# Substitutions in a minibinder against a DUF3805 domain-containing protein from *Niastella*

Target sequence: MISFLVPYLFIVLNHLNINNVPMNEFELPKTWTKDFTITYSFSTTKFKFSYDSCIYTIQPGISVPQTGVFAMTDPDRTEILKMMHELKVNTIKSKKTIAAVSDGWEKSLHFGVYVIEAGTSYTMSDTHKEIFSNACEYLHGFVLMKRSKTK

Starting minibinder: SRRRIALYLARYVVREYREDSSSSSSSSDDDDDREAALERLIRELAELFGGREEREIFREALAEARSQ

In silico complex, binder last:
């Protein structure tokens, strides 16, 4: 006789969501604090930008994945965070679809605890797709340029 | 927009190239290795853009920045 508790919890949770009408549920910090991270993931390509360092894995073509690290400087933190604010990544809305697709793709961006997922199993407006793509391209390009400076 | 990111990356590459060139000897094997590394970076950056039009924007921005 326990099977009816779950629907009640969903109604309560949905009621809380309906009553909460913020301009943005996600807010980028003004400064990069020591506990803030930005994470990028696409297949075997993964970046984790932390306060002091960025750890990355890149798989170029058919090669073995390349893992590396570079130091995050004050300008690096400032420029990346400024770009994310200018792109308005906090406005991206992504909704998972019901249909599963086995031949798809998936990318994710984490800004601290907030997760933005995109891919064949997600719905996103054309405007939000552009913002998401610009953010991904910027972060990936940033890592490539940093890697090129380090051996 | 996609053009903004392409322009940003193109200008960054050119800035790095000019800064290194001003400090290097023109006759060393290090210059050849640096040129190869730069060309590899340019190819990798161009491949970030999924569309042919976006890659053309990047390559055009790179050419414009190099002409200065």
């Amino acid at each position: 006789m326990i099977s009816f508790l779950v629907p009640y919890l969903f109604i309560v949770l949905n009621h809380l969501n309906i009553n909460n009408v913020p301009m943005n549920e996600f807010e980028l910090p003004k400064t990069w604090t020591k506990d803030f991270t930005i994470t990028y993931s696409f297949s075997t390509t993964k970046f984790k930008f932390s306060y002091d360092s960025c750890i990355y894995t890149i798989q170029p073509g058919i090669s073995v994945p390349q893992t590396g690290v570079f130091a995050m400087t004050d300008p690096d933190r400032t420029e990346i965070l400024k770009m994310m604010h200018e792109l308005k990544v906090n406005t991206i809305k992504s909704k998972k679809t019901i249909a599963a697709v086995s031949d798809g793709w998936e990318k994710s961006l984490h800004f601290g605890v907030y997760v933005i997922e995109a891919g064949t199993s997600y719905t996103m407006s054309d405007t939000h797709k552009e913002i998401f793509s610009n953010a991904c391209e910027y972060l990936h390009g940033f890592v490539l340029m940093k890697r090129s400076k380090t051996k | 927009s996609r053009r903004r990111i392409a322009l940003y990356l193109a200008r960054y590459v050119v800035r790095e190239y000019r800064e290194d060139s001003s400090s290097s000897s023109s006759s060393s094997d290090d210059d050849d290795d640096r040129e190869a590394a730069l060309e590899r970076l340019i190819r990798e950056l161009a491949e970030l853009f999924g569309g042919r039009e976006e890659r053309e924007i990047f390559r055009e921005a790179l050419a414009e920045a190099r002409s200065q």

All structures and binding effects here are model predictions, so experiments might tell a different story.

## Variant 1: Glu44→Arg and Leu45→Ala

With Glu44→Arg and Leu45→Ala in the binder's second helix, predicted affinity fell far below that of the starting design, the initial baseline. Glu44 had formed a salt bridge with the target's Arg147 and rested against Leu144, while Leu45 covered Gly141 and Leu144. The variant could not be placed reliably on the target. Charge repulsion and lost hydrophobic bulk were both plausible causes, and this pair could not separate them.

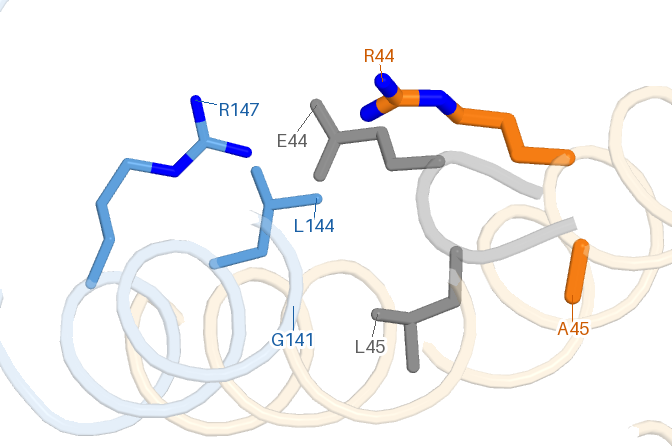
Glu44→Arg and Leu45→Ala laid onto the earlier design's pose near target Gly141, Leu144 and Arg147, with old side chains gray, new ones orange and target residues blue. Each close-up shows one of several predicted models, with close polar atoms joined by dashes; some don't hold up in repeat predictions, and the text doesn't count them.

## Variant 2: Arg4→Lys and Glu44→Arg

Pairing Arg4→Lys with Glu44→Arg also produced a large predicted loss. Arg4, in the first helix, had only grazed the target's Glu86 and Leu87, and lysine preserved its charge. No dependable binding arrangement emerged. Suspicion fell mainly on position 44, where a positive side chain replaced the acidic partner of target Arg147, although that substitution was never tested alone.

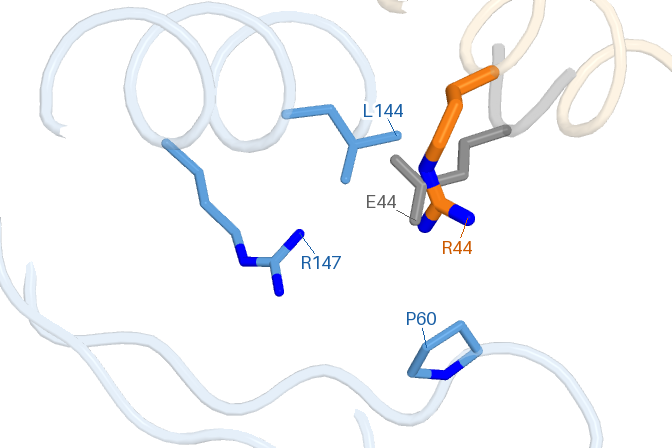
Glu44→Arg with target Pro60, Leu144 and Arg147.

## Variant 3: Phe49→Tyr

Phe49→Tyr, in the second helix, was predicted to bind much worse than the baseline. The phenylalanine ring had lain against the target's Glu137, and with tyrosine the binder's placement became uncertain. An added hydroxyl needs both room and a hydrogen-bond partner, and may have lacked one of them, but the contacts did not explain so large an effect.

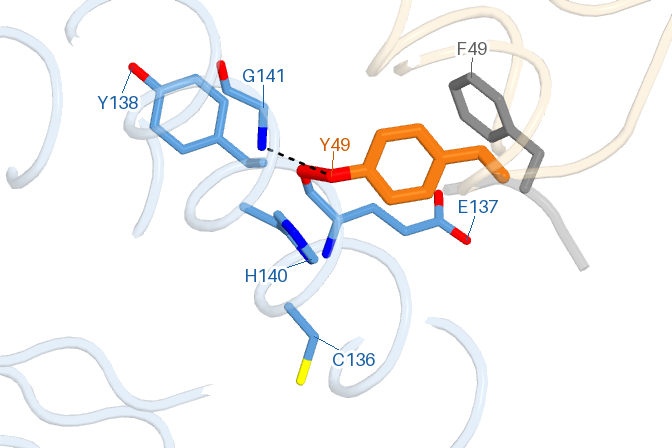
Phe49→Tyr with target Cys136, Glu137, Tyr138, His140 and Gly141.

## Variant 4: Leu45→Glu

Predicted affinity dropped steeply with Leu45→Glu, and the complex had no well-defined geometry. Leucine had covered the target's Gly141 and Leu144. A glycine in a helix leaves a shallow hollow that a nonpolar side chain from a partner can fill. Glutamate would have to shed water to sit there, probably without an opposite charge to repay the cost.

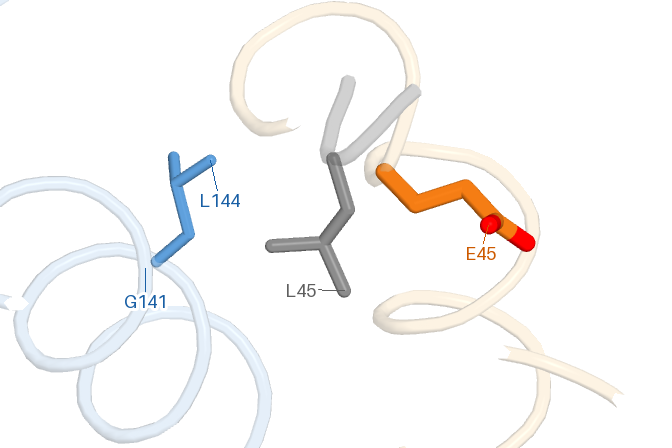
Leu45→Glu with target Gly141 and Leu144.

## Variant 5: Arg4→Gln and Glu54→Gln

The variant carrying Arg4→Gln and Glu54→Gln scored below the baseline. Glu54, in the third helix, had sat near the target's like-charged Glu137, so neutralizing it might have been expected to help. Arg4, though barely in contact, may have supplied some attraction to target Glu86. With no trustworthy model of the bound variant, the predicted loss could not be assigned to either substitution.

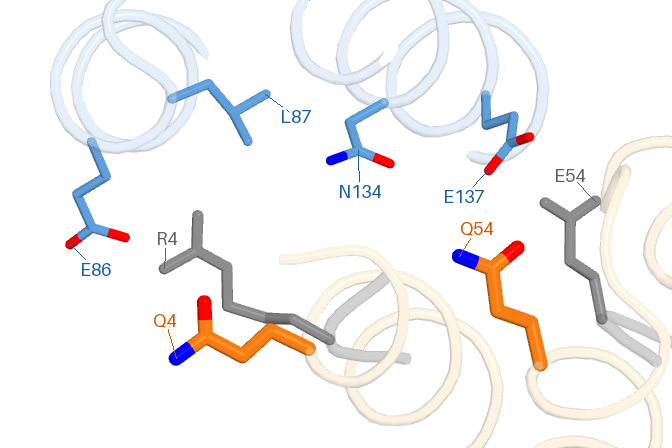
Arg4→Gln and Glu54→Gln with target Glu86, Leu87, Asn134 and Glu137.

## Variant 6: Tyr8→Arg

Tyr8→Arg, in the first helix, brought a large predicted gain and became the new baseline. Tyrosine had leaned on the target's Tyr138. Arginine instead formed salt bridges with Glu79 and Glu86 and lay against Met83. Its long aliphatic stem and charged tip suited this mixed surface, apparently outweighing the nearby positive charge of target Lys82.

Other contacts shifted too. Binder Arg2 gained a salt bridge with Glu137, Ile5 traded Glu137 for Met83, Leu9 traded Met145 for Tyr138, and Leu48 lost touch with Leu144. Part of the benefit may have come from this resettling.

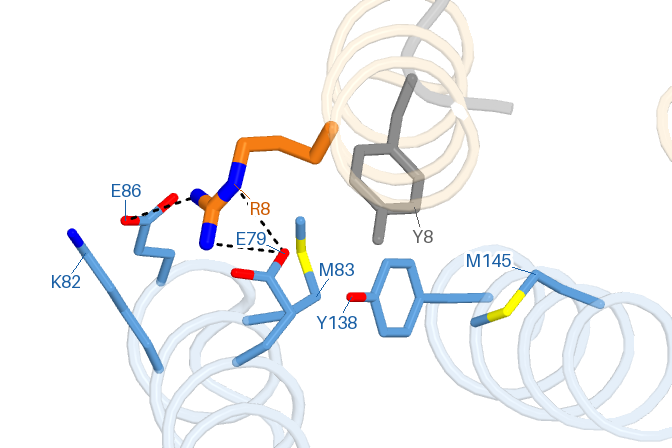
Tyr8→Arg with target Glu79, Lys82, Met83, Glu86, Tyr138 and Met145.

## Variant 7: Ile5→Phe

Ile5→Phe was predicted to destabilize the complex severely relative to the Arg8 baseline. Isoleucine had nestled among the target's Met83, Asn134 and Tyr138. Phenylalanine still reached Met83 and Asn134, but met Glu137 in place of Tyr138. The broad, rigid ring probably fitted this site less well than a compact branched side chain, even though both were hydrophobic.

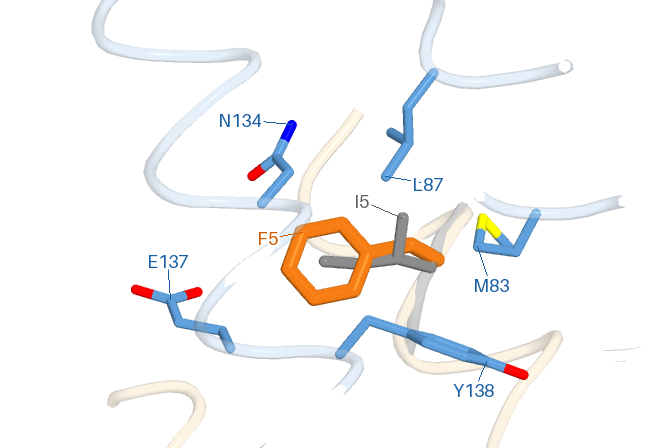
Ile5→Phe with target Met83, Leu87, Asn134, Glu137 and Tyr138.

## Variant 8: Arg8→Tyr and Tyr17→Phe

Combining Arg8→Tyr with Tyr17→Phe gave a variant that scored far below the baseline. The restored Tyr8 touched the target's Met83 and Tyr138, but the salt bridges to Glu79 and Glu86 were gone. Position 17, later in the same helix, made no lasting target contact with either ring. Since variant 6 had isolated the advantage of arginine over tyrosine, the reversal at position 8 was the likely cause.

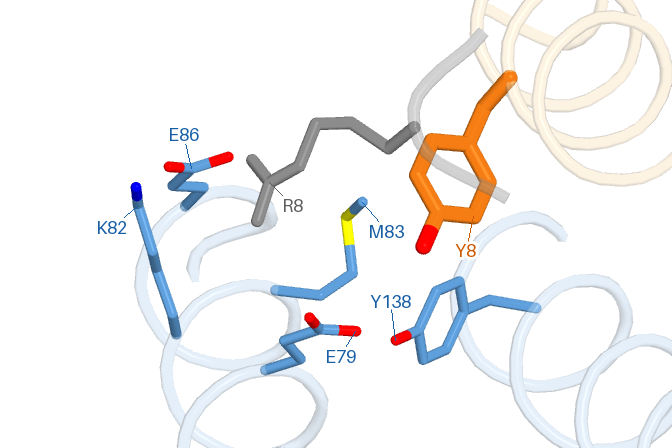
Arg8→Tyr with target Glu79, Lys82, Met83, Glu86 and Tyr138.

## Variant 9: Leu9→Lys

A large predicted loss followed Leu9→Lys. From the first helix, leucine had rested on the target's Tyr138 and Gly141, adjoining the surface covered by binder Leu45. The lysine variant found no convincing position on the target. As with glutamate at position 45, a charge was probably too costly to bury in this uncharged patch.

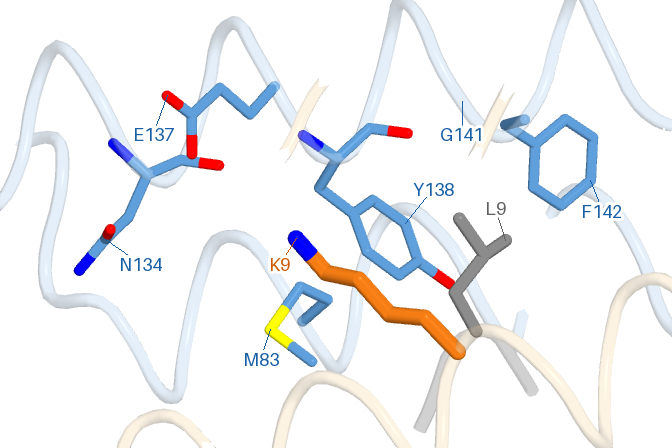
Leu9→Lys laid onto the earlier design's pose, with target residues including Tyr138, Gly141 and Phe142.

## Variant 10: Glu16→Pro and Leu41→Ala

Together, Glu16→Pro and Leu41→Ala were predicted to bind far worse. Glu16 had formed salt bridges with the target's Lys146 and Lys149, whereas proline merely brushed Lys149. Leu41, in the second helix, had covered Leu144, Met145 and Ser148, while alanine scarcely reached Met145 and Ser148. Binder Asp20 also lost its salt bridge to Lys149, although Arg8 settled against Glu79. Lost charge pairing, lost packing and proline's disruption of the first helix could all have contributed.

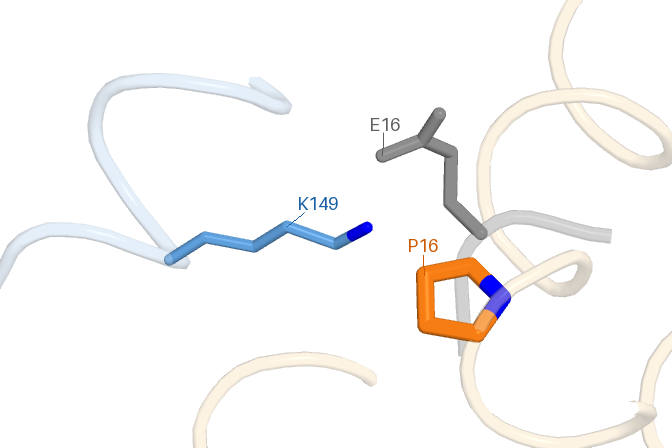
Glu16→Pro near target Lys149, with the old binder laid onto the new pose.

## Variant 11: Glu16→Lys

Predicted affinity fell with Glu16→Lys. The new side chain still lay against the target's Lys149, but could not reproduce the salt bridges to Lys146 and Lys149. The substitution also removed a close approach between like charges, binder Glu16 and target Asp76. Evidently that relief counted for less than pairing with the lysines.

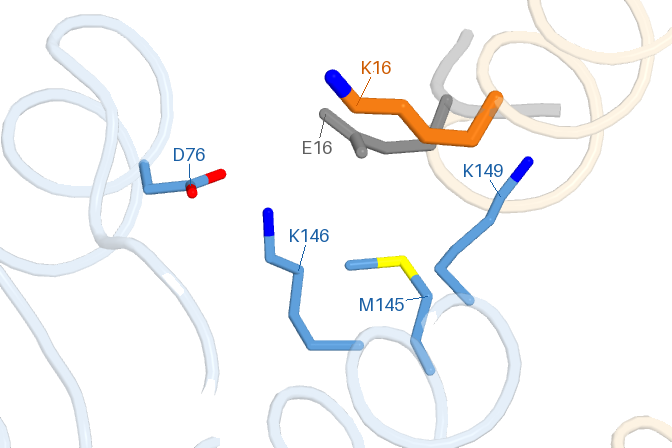
Glu16→Lys with target Asp76, Met145, Lys146 and Lys149.

## Variant 12: Ile5→Val and Val13→Ile

Ile5→Val with Val13→Ile left predicted binding about level, and neither was carried forward. Valine at position 5 kept the target's Asn134 and Tyr138 but no longer reached Met83. Position 13, also in the first helix, touched Met145 with either side chain. Elsewhere, binder Tyr12 picked up Pro75, and Asp20 lay against Lys149. Both substitutions preserved branched nonpolar chemistry and seemed tolerated, though opposing effects could have cancelled.

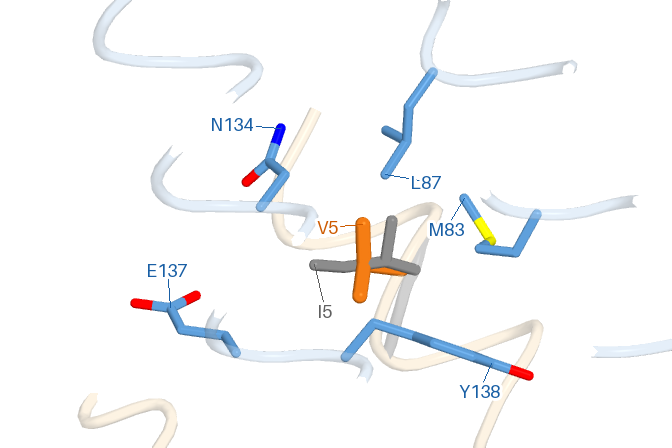
Ile5→Val with target Met83, Leu87, Asn134, Glu137 and Tyr138.

## Variant 13: Ile5→Arg and Tyr17→His

The pair Ile5→Arg and Tyr17→His scored far below the baseline and yielded no credible bound structure. Ile5 had occupied the site lined by target Met83, Asn134 and Tyr138, while Tyr17 had lacked a persistent partner. A long, charged residue at position 5 was therefore the likelier problem, consistent with the poor showing of bulky phenylalanine, but histidine could not be excluded.

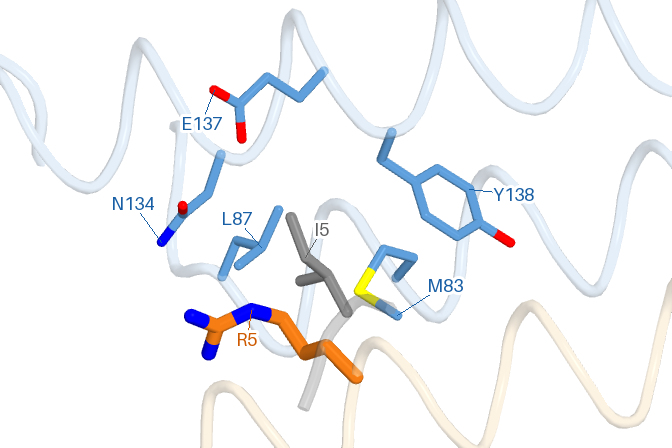
Ile5→Arg with target Met83, Leu87, Asn134, Glu137 and Tyr138.

## Variant 14: Glu44→Pro

Glu44→Pro was predicted to destabilize the complex greatly. The salt bridge to target Arg147 and the contact with Leu144 disappeared, leaving proline just within reach of Ser148. The changes spread: binder Leu41 exchanged Leu144 for Lys149, Phe49 left Glu137, Ile5 left Met83, and Tyr12 gained Pro75. Proline cannot donate a backbone hydrogen bond, so distortion of the second helix may have compounded the loss of the acidic side chain.

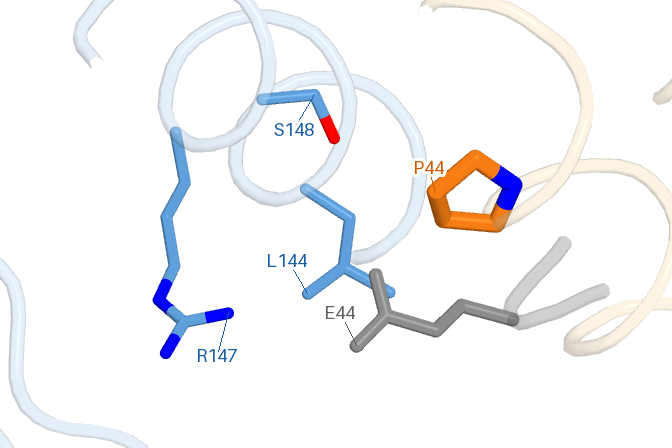
Glu44→Pro with target Leu144, Arg147 and Ser148.

## Variant 15: Asp33→His

Asp33→His made no appreciable difference to predicted affinity, and the baseline kept its aspartate. Neither side chain, early in the second helix, held a steady contact with the target. Removing this negative charge thus left no direct interaction to lose, and histidine added none.

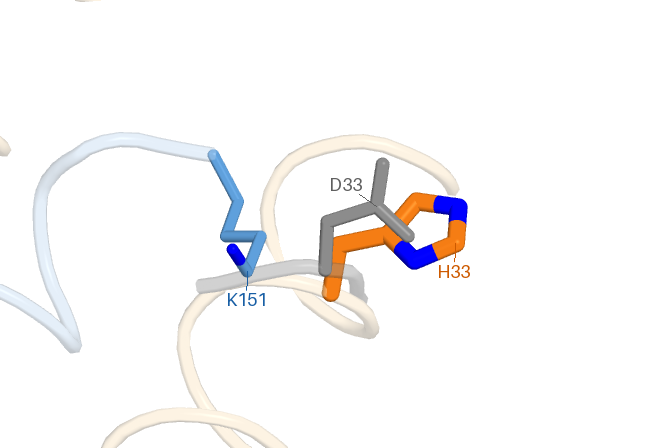
Asp33→His with target Lys151.

## Variant 16: Ala37→Tyr

With Ala37→Tyr, the binder was predicted to bind much worse. Alanine, in the second helix, had only skimmed the target's Ser148, whereas tyrosine pressed against Ser148 and Lys149. The added contact did not explain the loss. The ring may have crowded this edge of the interface, illustrating that more contact need not mean a better fit.

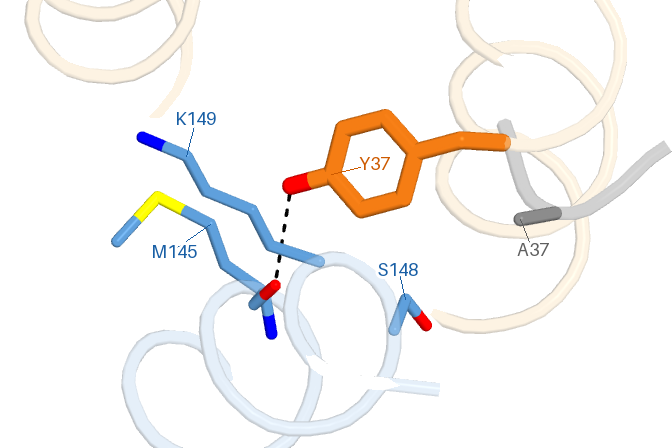
Ala37→Tyr with target Met145, Ser148 and Lys149.

## Variant 17: Tyr12→Gln and Tyr17→Met

The variant with Tyr12→Gln and Tyr17→Met scored about even with the baseline and was not retained. Tyr12 had hydrogen-bonded to the side chain and backbone of target Asp76 and lain against Glu79, Phe142 and Met145. Glutamine kept only Met145. Met17 lightly touched Ser148 and Lys149, and binder Arg40 came near the like-charged Arg147. The contacts would have suggested a loss, so either Tyr12 contributed less than it appeared to or methionine somehow compensated.

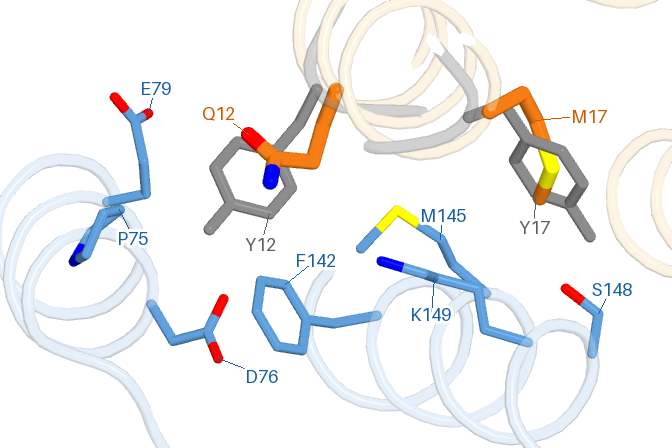
Tyr12→Gln and Tyr17→Met with target Pro75, Asp76, Glu79, Phe142, Met145, Ser148 and Lys149.

## Variant 18: Asp20→Glu

Predicted affinity held roughly steady with Asp20→Glu, so the baseline stood. Aspartate, near the end of the first helix, had formed a salt bridge with the target's Lys149, which the longer glutamate hardly touched. This peripheral pairing probably contributed little, as is common for salt bridges exposed to water.

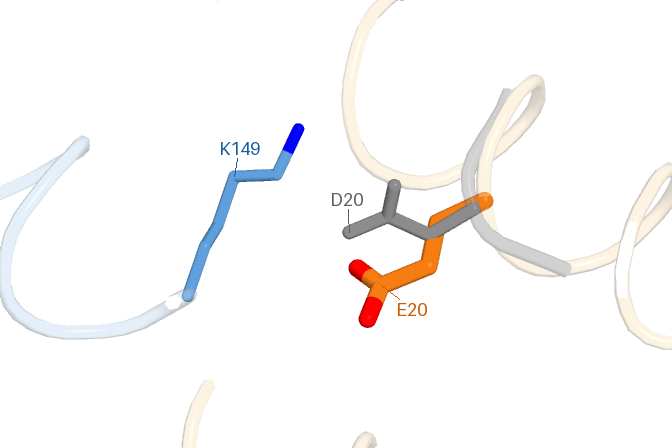
Asp20→Glu with target Lys149.

## Variant 19: Ile5→Val and Asp33→Lys

Ile5→Val together with Asp33→Lys was predicted to bind better, and both entered the baseline. Val5 again touched the target's Asn134 and Tyr138 without reaching Met83, and Lys33 had no stable target partner. The contacts offered no clear reason for the gain. Valine had appeared in a neutral pair before, and histidine at position 33 had changed little, but neither present substitution was tested alone. Lysine might have acted indirectly, by easing repulsion within the binder's aspartate-rich stretch.

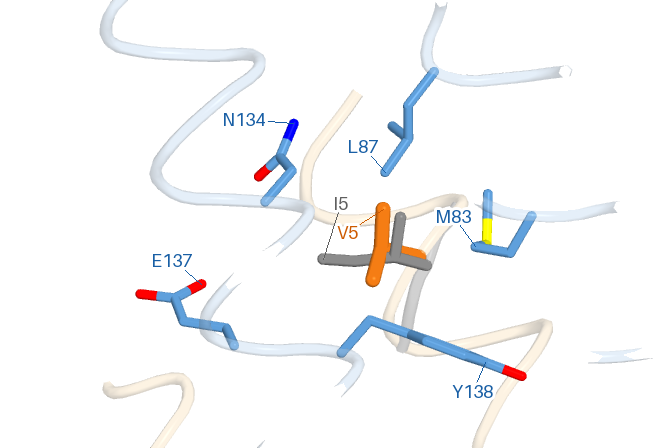
Ile5→Val with target Met83, Leu87, Asn134, Glu137 and Tyr138.

## The resulting design

Variant 19 was the best design overall. It carried Ile5→Val, Tyr8→Arg and Asp33→Lys, with a confidently modelled interface and a predicted affinity far above that of the start. In this model, binder Tyr17 also hydrogen-bonded to target Ser148 and lay against Lys149.

Final sequence: SRRRVALRLARYVVREYREDSSSSSSSSDDDDKREAALERLIRELAELFGGREEREIFREALAEARSQ

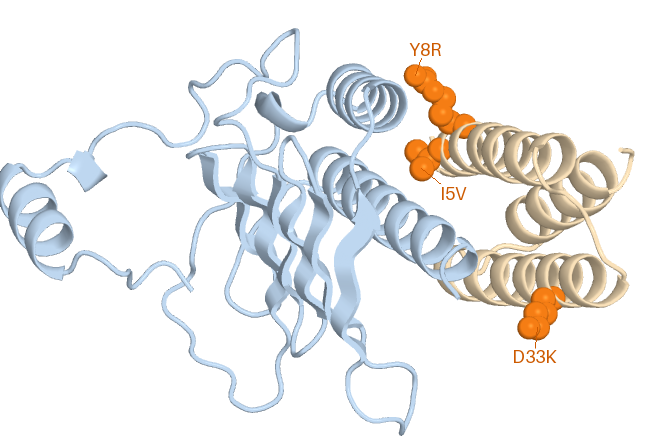
The whole final complex, with the target pale blue, the binder pale orange and side chains that differ from the start as orange spheres.

## What the predictions favored against this target

The predictions favored a nonpolar center built from the binder's first two helices. Leu9 and Leu45 covered the target's Tyr138, Gly141 and Leu144, flanked by Val13 on Met145, Leu41 on Leu144, Met145 and Ser148, and Leu48 on Glu137 and His140. Size mattered around this center: position 5 suited valine or isoleucine, position 49 preferred phenylalanine to tyrosine, and position 37 preferred alanine to tyrosine.

Around the rim, they favored complementary charges. The clearest case was Arg8, facing target Glu79 and Glu86. Glutamate suited position 16, opposite Lys146 and Lys149, and position 44, opposite Arg147, although every replacement there also risked repulsion or helix distortion. Positions 20 and 33, and possibly 12, left more freedom.

The changes to avoid, by these predictions, were charges at positions 9 and 45, bulky side chains at 5 and 37, positive residues facing the target's basic patch, and proline within the contacting helices.